# A nanobody against an actinomycete anti-sigma factor antagonist

The nanobody covered a largely helical surface of an anti-sigma factor antagonist from Actinomycetes, where isoleucine, leucine and methionine side chains lay beside loops bearing polar and acidic residues.

Target sequence: MIFRVLSGTSPARPGEVPVVQVTGELDFHNAARLREALVAIHVDSGKGLVLDLSELTYCDSTGITVLIGVHQRAEAAGGRLVLAAMNTELSRTFAMIGLDQIFSTEPSVEGAVERLESAG

Starting nanobody: EVQLVESGGGLVQAGGFLRLSCELRGSISSFSADAWFRQAPGKEREFVAGMLDLGYAAEFVKGRFTISRDNAKSTVYLQMSSLKPEDTAIYFCARIDMRSGGGRRPLDTYWGRGTQVTVSS

In silico complex, binder last:
């Protein structure tokens, strides 16, 4: 599967939460592309951001480390990162290594957006 | 095979400090996560802190507990400060094999036997 980072669901209207879709396999070959995309968009804004993981099929330790780093950077800037729609096995991996206690997660992109809009 | 041996537990007064150690014996993958979990009497085992390339900790211990790793000694540490009576539990270390990554199948996990931490008020 080809790795892609898409902002196609990002809102254009005031008050709407940006959504970034990550597709394919996130690994050491492409993790830097995701890190750069997220820094450019929302890490320092103080706004919420949703990562749509519905088409993310695999994530290695390098990819997970990027997500941890982005989360920590966003938190320091007063922003929020919500991971949406992870598949069952990825969710189990996150729980096993304790990342379900670190990341805000939602089962759907719509739910993640609603969570951040209602908090704002 | 893989064996995890925890040490450093004991009795400490509230506000005190402890450093737990987890010695990793056997063949060790360089692509592993390390974690500390704890279990208080009558409660489920809960996550405390974990480490890949970066350390992270559960909200209830954030700022008080720090996980670290010394690869030369094959040892993972949990530095605990500002201890509270509610931190009383058996503390377990775990190593999670990350070679296959996440999202496809369950990961192999290895557990230690645990070390008791008791915080008096």
């Amino acid at each position: 599967m080809i790795f892609r980072v898409l902002s196609g669901t990002s809102p254009a209207r005031p008050g709407e939460v940006p959504v970034v879709q990550v597709t394919g396999e996130l690994d050491f070959h492409n993790a830097a592309r995701l890190r750069e995309a997220l820094v450019a968009i929302h890490v320092d804004s103080g706004k919420g951001l949703v990562l749509d993981l519905s088409e993310l099929t695999y994530c290695d330790s390098t990819g997970i480390t990027v997500l941890i780093g982005v989360h920590q950077r966003a938190e320091a800037a007063g922003g929020r990162l919500v991971l949406a729609a992870m598949n069952t096995e990825l969710s189990r991996t996150f729980a096993m290594i304790g990342l379900d206690q670190i990341f805000s997660t939602e089962p759907s992109v719509e739910g993640a957006v609603e969570r951040l809009e209602s908090a704002g | 095979e893989v064996q995890l041996v925890e040490s450093g537990g004991g009795l400490v007064q509230a506000g005190g400090f402890l450093r737990l150690s987890c010695e990793l014996r056997g063949s060790i993958s360089s692509f592993s996560a390390d974690a500390w979990f704890r279990q208080a009497p009558g409660k489920e085992r809960e996550f405390v802190a974990g480490m890949l390339d970066l350390g992270y900790a559960a909200e209830f211990v954030k700022g008080r507990f720090t996980i670290s790793r010394d690869n030369a000694k094959s040892t993972v540490y949990l530095q605990m400060s500002s201890l509270k009576p509610e931190d009383t539990a058996i503390y377990f270390c775990a190593r999670i094999d990350m070679r296959s990554g996440g999202g496809r199948r369950p990961l192999d996990t290895y557990w230690g036997r645990g070390t008791q931490v008791t915080v008096s008020s």

All structures were modelled, and each effect described was calculated from the predicted interface rather than measured. Numbering runs sequentially along each chain and follows no antibody scheme. Every round was built on the running best and compared with it.

## Round 1

D53V/Y56F changed two CDR2 residues. Asp53 had rested against target Thr65, while Tyr56 had contacted target Ile68, Leu99 and Ile102 and hydrogen-bonded to the backbone of target Ile97. The pair was predicted to impair binding severely. No reliable complex emerged, so the cost of losing either polar group could not be traced.

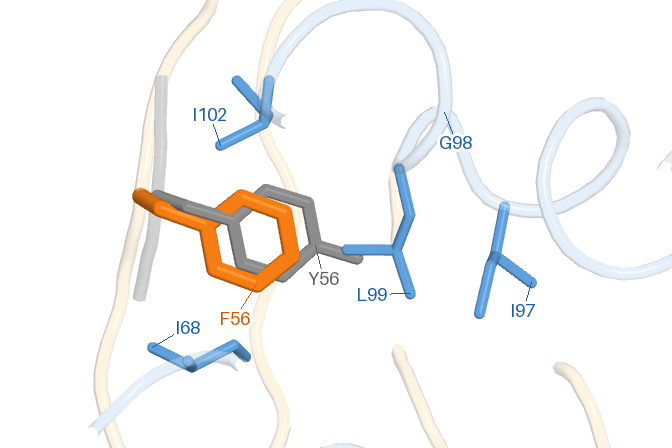
Y56F near target Ile68, Ile97, Leu99 and Ile102, with the old side chain gray, the new one orange and the target blue. Dashes in these pictures mark polar contacts in a single prediction; only those that persist from model to model count as bonds in the text.

## Round 2

G102A added a methyl group in CDR3, where Gly102 had formed a backbone-to-backbone hydrogen bond with target Cys59. The calculation favored it, and it entered the running best. Ala102 kept that bond and took over contact with target Thr93 from binder Leu107. The methyl probably filled a small space while steadying the loop.

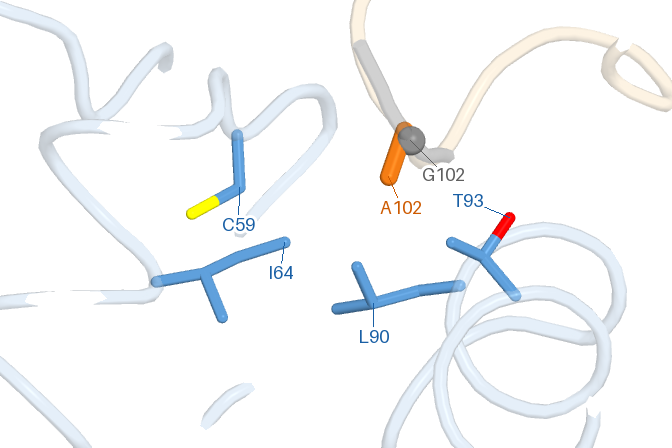
G102A with target Cys59, Ile64, Leu90 and Thr93.

## Round 3

R104L/P106E altered CDR3. Arg104 had formed a salt bridge with target Glu25 and leaned on target Tyr58, and Pro106 had lain against target Glu89. This combination was predicted to be damaging. Leu104 shifted to Glu89, Glu106 found no stable partner, and binder Ala102 lost both its contacts. Removing a positive charge and adding a negative one probably suited this acidic edge poorly.

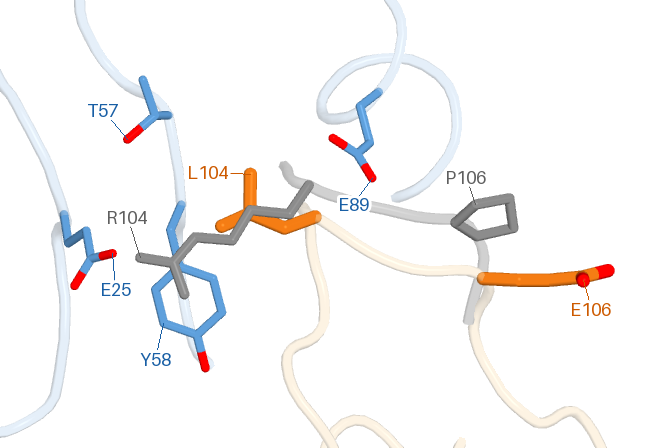
R104L/P106E with target Glu25, Tyr58 and Glu89.

## Round 4

F31H/I96V replaced CDR1 Phe31, which had grazed target Ser61, and CDR3 Ile96, which had sat against target Met96 and Ile97. Together they were predicted to improve binding, and both were carried forward. His31 and Val96 touched the same partners as before, so the contacts explained neither the gain nor which substitution supplied it.

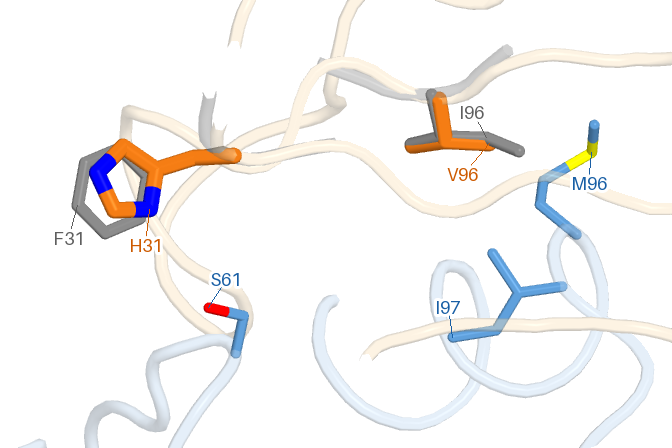
F31H/I96V with target Ser61, Met96 and Ile97.

## Round 5

G101W/L107Y introduced two aromatic side chains into CDR3. Gly101 had skimmed target Tyr58, Cys59 and Asp60, and Leu107 had brushed target Thr93. The calculation strongly disfavored the pair. Trp101 hydrogen-bonded to the target's Cys59 backbone and reached Ile64, Leu90 and Thr93, while Tyr107 met target Thr93 and Met96. Binder Ala102, however, lost its hold on Cys59 and Thr93, suggesting that the added bulk displaced a better arrangement.

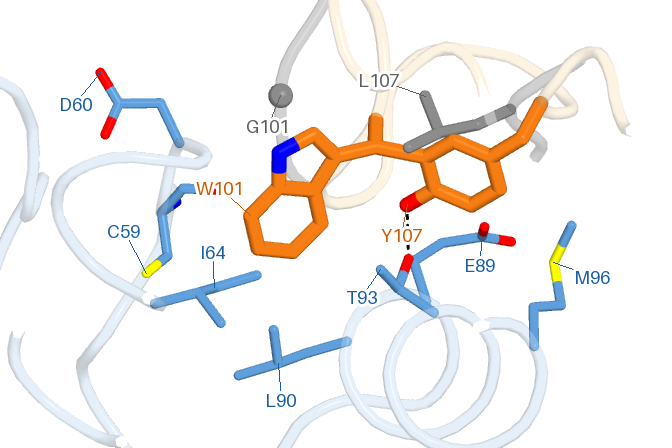
G101W/L107Y with target Cys59, Ile64, Leu90, Thr93 and Met96.

## Round 6

Y56F/G101Y removed the hydroxyl that had bonded to target Ile97 and put a ring where Gly101 had skirted target residues 58 to 60. A large loss of binding was predicted. Phe56 lacked the hydrogen bond and left target Ile68. Tyr101 lay against target Tyr58, but binder Ala102 again came away. Either disturbance could have contributed.

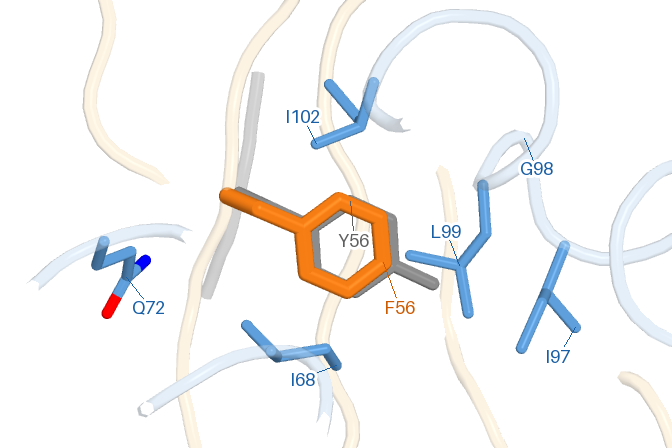
Y56F with target Ile68, Ile97, Leu99 and Ile102.

## Round 7

M98R placed a charge in CDR3, where Met98 had nestled against target Ser61 and Thr93. It was predicted to be highly damaging. The complex could not be modelled with confidence, so the reason remained uncertain, though enclosing a charge between uncharged residues may have been costly.

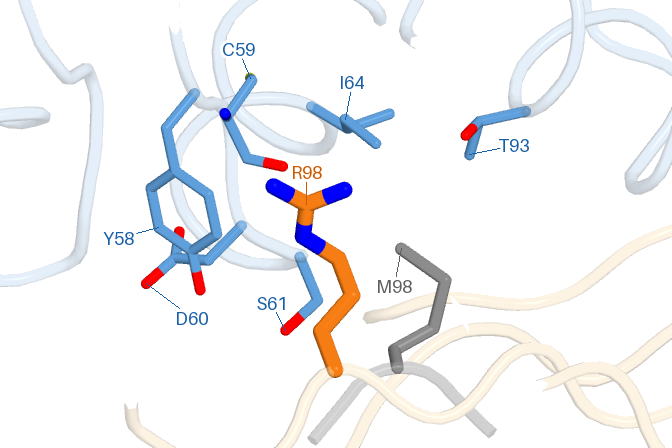
M98R with target Ser61, Ile64 and Thr93.

## Round 8

G101R replaced only the glycine lying lightly along target Tyr58, Cys59 and Asp60. The substitution was predicted to impair binding greatly. Arg101 contacted Tyr58 and made a backbone hydrogen bond to it, but binder Gly103, Pro106 and Thr109 let go of target Asn87, Glu89 and Met96, respectively. Together with the tryptophan and tyrosine variants, this suggested that the loop needed glycine's small size or flexibility here.

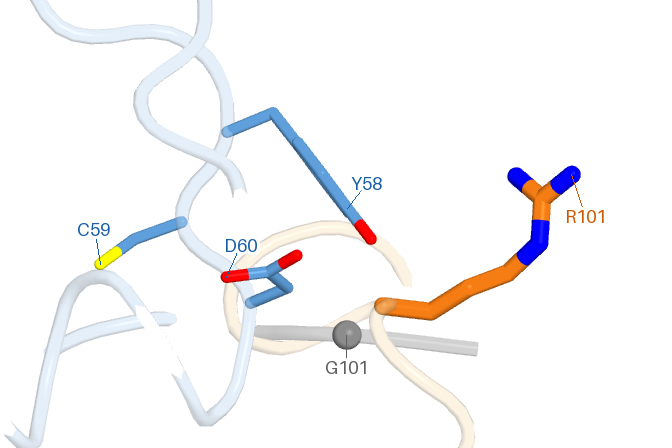
G101R with target Tyr58, Cys59 and Asp60.

## Round 9

L54I/A57Y returned to CDR2, where Leu54 had covered target Thr65 and Ile68 and Ala57 had made only glancing contact with target Ile102. The pair was predicted to be advantageous and joined the running best. Both new residues kept the old contacts, while binder Met98 left target Thr93. Isoleucine may have fitted the helix more closely, but the contacts gave no clear explanation, and neither substitution was tried alone.

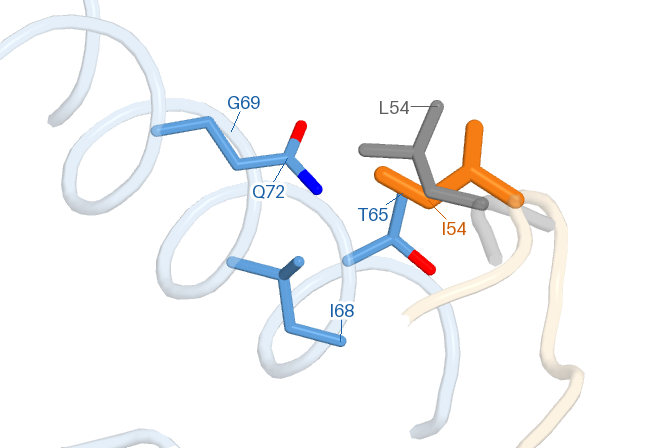
L54I with target Thr65, Ile68 and Gln72.

## Round 10

G103R changed the CDR3 glycine whose backbone had hydrogen-bonded to target Asn87. It was disfavored by the calculation. Arg103 formed a salt bridge with target Glu25 and lay on Tyr58, displacing binder Arg104 from both. The new arginine apparently just took over an existing role while giving up the Asn87 bond.

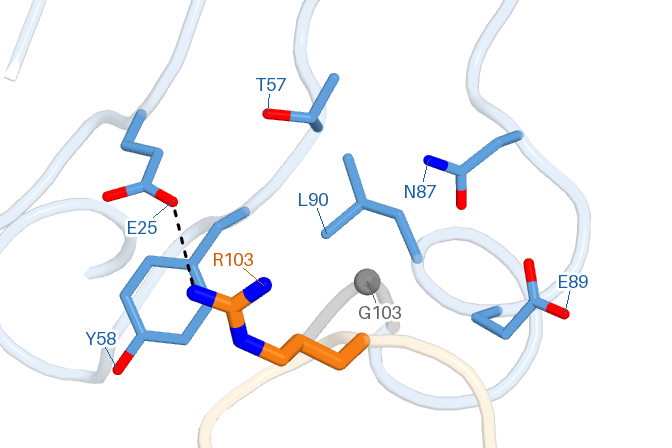
G103R with target Glu25, Tyr58 and Asn87.

## Round 11

L52Q/P106G replaced CDR2 Leu52, which had contacted target Ile64, and CDR3 Pro106, which had rested on target Glu89. Binding was predicted to be heavily impaired. Gln52 touched target Ser61 and Ile64, Gly106 scarcely reached Glu89, and the binder's contacts from Gly103 to Asn87 and Thr109 to Met96 vanished. A polar amide beside Ile64, a looser CDR3, or both could have been responsible.

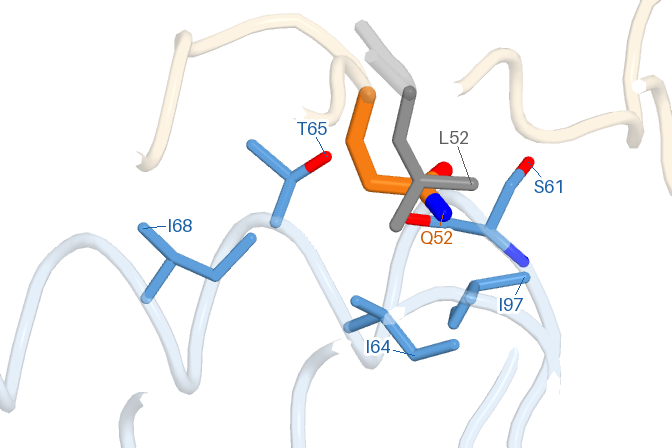
L52Q with target Ser61, Ile64 and Ile97.

## Round 12

G103R/L107P changed the glycine bonded to target Asn87 and the leucine at the fringe of target Thr93. The two were predicted to be damaging. Arg103 again took target Glu25 from binder Arg104, Pro107 only brushed target Thr93 and Met96, and binder Ala102 lost its contacts. Proline evidently did not rescue the arginine substitution.

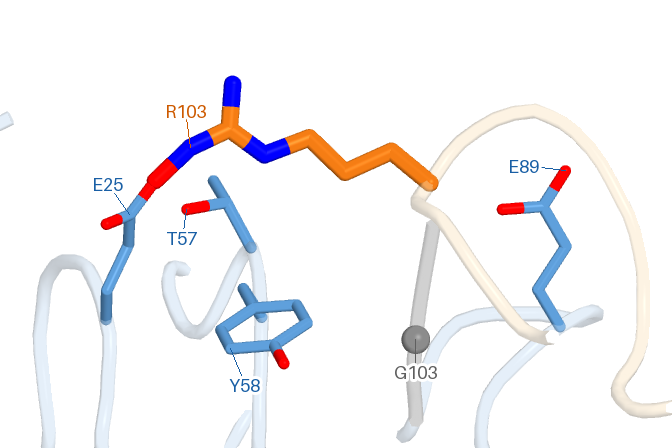
G103R with target Glu25, Tyr58 and Glu89, the old binder laid onto the new pose.

## Round 13

D53T/Y56F replaced the aspartate against target Thr65 and the tyrosine bonded to target Ile97. The calculation disfavored this pairing. Thr53 gained a hydrogen bond to Thr65, and Phe56 retained target Ile68, Leu99 and Ile102 but could not bond to Ile97. Since the ring's contacts survived, the missing hydroxyl was a plausible cause, although the threonine's share was unknown.

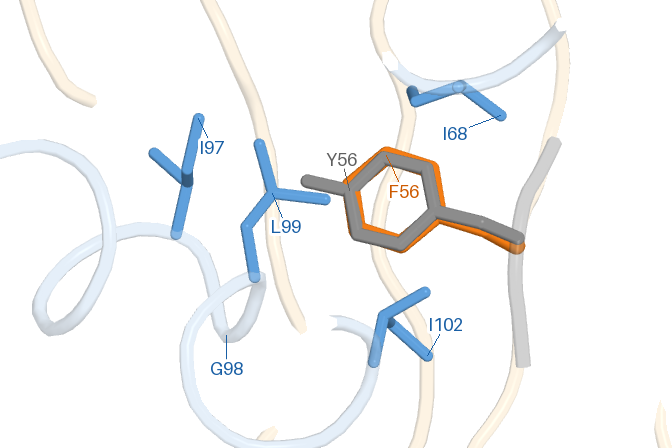
Y56F with target Ile68, Ile97, Leu99 and Ile102.

## Round 14

L52I/P106L made nonpolar exchanges at the positions touching target Ile64 and Glu89, respectively. They were predicted to be tolerated, with essentially no change, and were not carried forward. Ile52 kept Ile64 and added target Ser61, while the Leu106 backbone hydrogen-bonded to Glu89. Both positions seemed to allow some variation among nonpolar side chains.

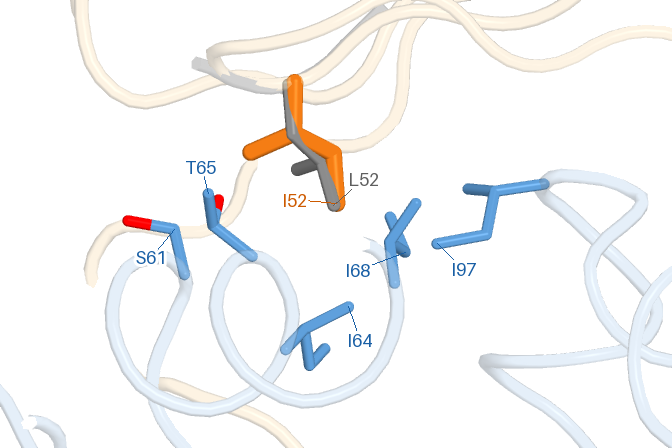
L52I with target Ser61, Ile64 and Ile97.

## Round 15

A102G/R105L removed the methyl against target Thr93, at the residue bonded to target Cys59, and replaced an arginine that had only just reached target Glu89. The pair was strongly disfavored by the calculation. Gly102 bonded to target Tyr58 instead, Leu105 had no lasting contact, and the binder's links from Gly103 to Asn87 and Arg104 to Glu25 broke. Glycine had held Cys59 in the starting design, so losing Arg105 may also have helped to unsettle the loop.

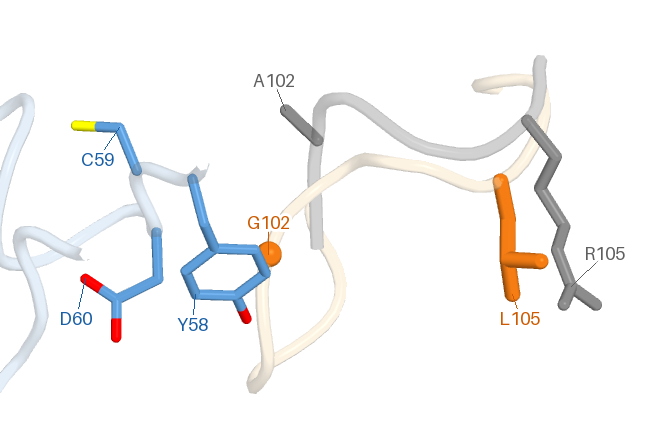
A102G/R105L with target Tyr58, Cys59 and Asp60, the old binder laid onto the new pose.

## Round 16

D53G/L107Y removed the side chain against target Thr65 and enlarged the one brushing target Thr93. This was predicted to impair binding. Tyr107 settled against target Thr93 and Met96, but Gly53 made no consistent contact. Binder Phe47, Ile54 and Gly103 lost target Ile97, Thr65 and Asn87, respectively, and this wider loosening probably outweighed the tyrosine's contacts.

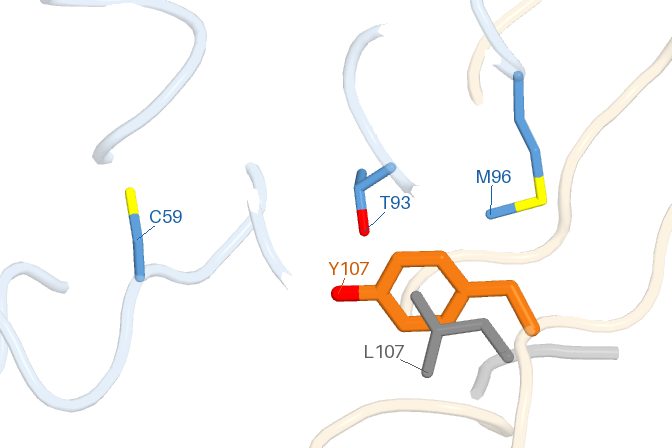
L107Y with target Cys59, Thr93 and Met96.

## Round 17

D53S/Y56N shortened the residue on target Thr65 and the one spanning target Ile68, Ile97, Leu99 and Ile102. The calculation disfavored them by a wide margin. Ser53 only grazed Thr65 and Ile68, and Asn56 retained just Ile102. Asparagine probably could neither cover the hydrophobic patch nor reach the Ile97 backbone.

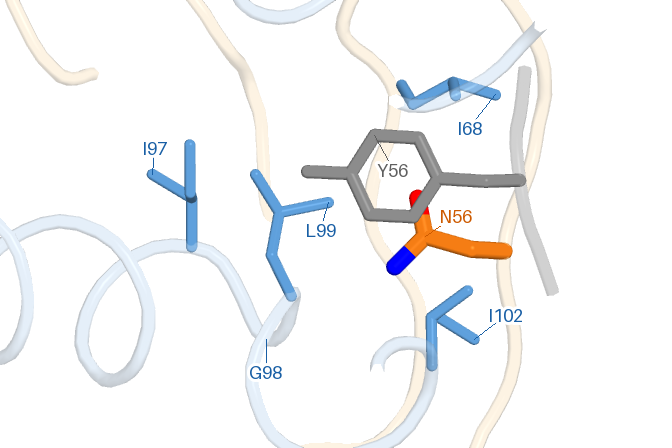
Y56N with target Ile68, Ile97, Leu99 and Ile102.

## The final design

The best design overall came from round 9 and carried F31H/L54I/A57Y/I96V/G102A. Its interface was modelled with confidence, and it was predicted to bind far better than the starting nanobody.

Final sequence: EVQLVESGGGLVQAGGFLRLSCELRGSISSHSADAWFRQAPGKEREFVAGMLDIGYYAEFVKGRFTISRDNAKSTVYLQMSSLKPEDTAIYFCARVDMRSGAGRRPLDTYWGRGTQVTVSS

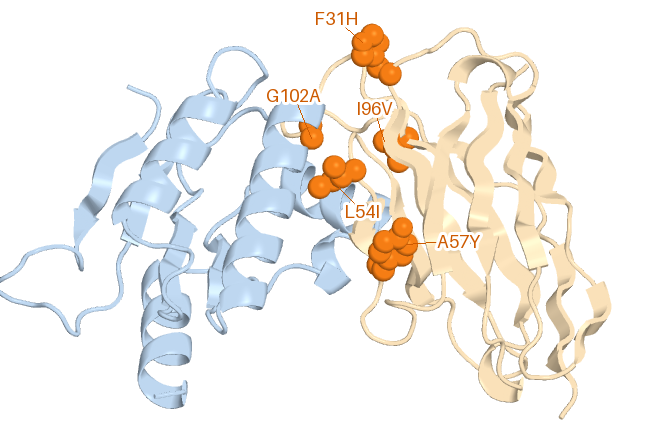
The final complex, with the target pale blue, the binder pale orange and the side chains that differ from the start as orange spheres.

## What this target wants from a binder

On the hydrophobic patch, the predictions favored nonpolar cover: binder Ala33, Phe47 and Val96 around target Ile97, leucine or isoleucine at binder position 52 against target Ile64, and binder Ile54 on target Thr65 and Ile68. Binder Tyr56 supplied both a ring for the patch and a hydroxyl for the target's Ile97 backbone. Every design replacing it or Asp53 fared worse, though neither was changed alone.

Along the target's loops, the predictions favored small CDR3 residues that let the backbone approach: Gly101, Ala102 bonded to target Cys59 with its methyl on Thr93, and Gly103 bonded to target Asn87. Binder Arg104 complemented target Glu25, and proline or leucine at binder position 106 suited the approach to target Glu89.

The calculations argued against bulk at binder position 101, arginine at 98 or 103, and new contacts gained at the expense of the existing backbone hydrogen bonds.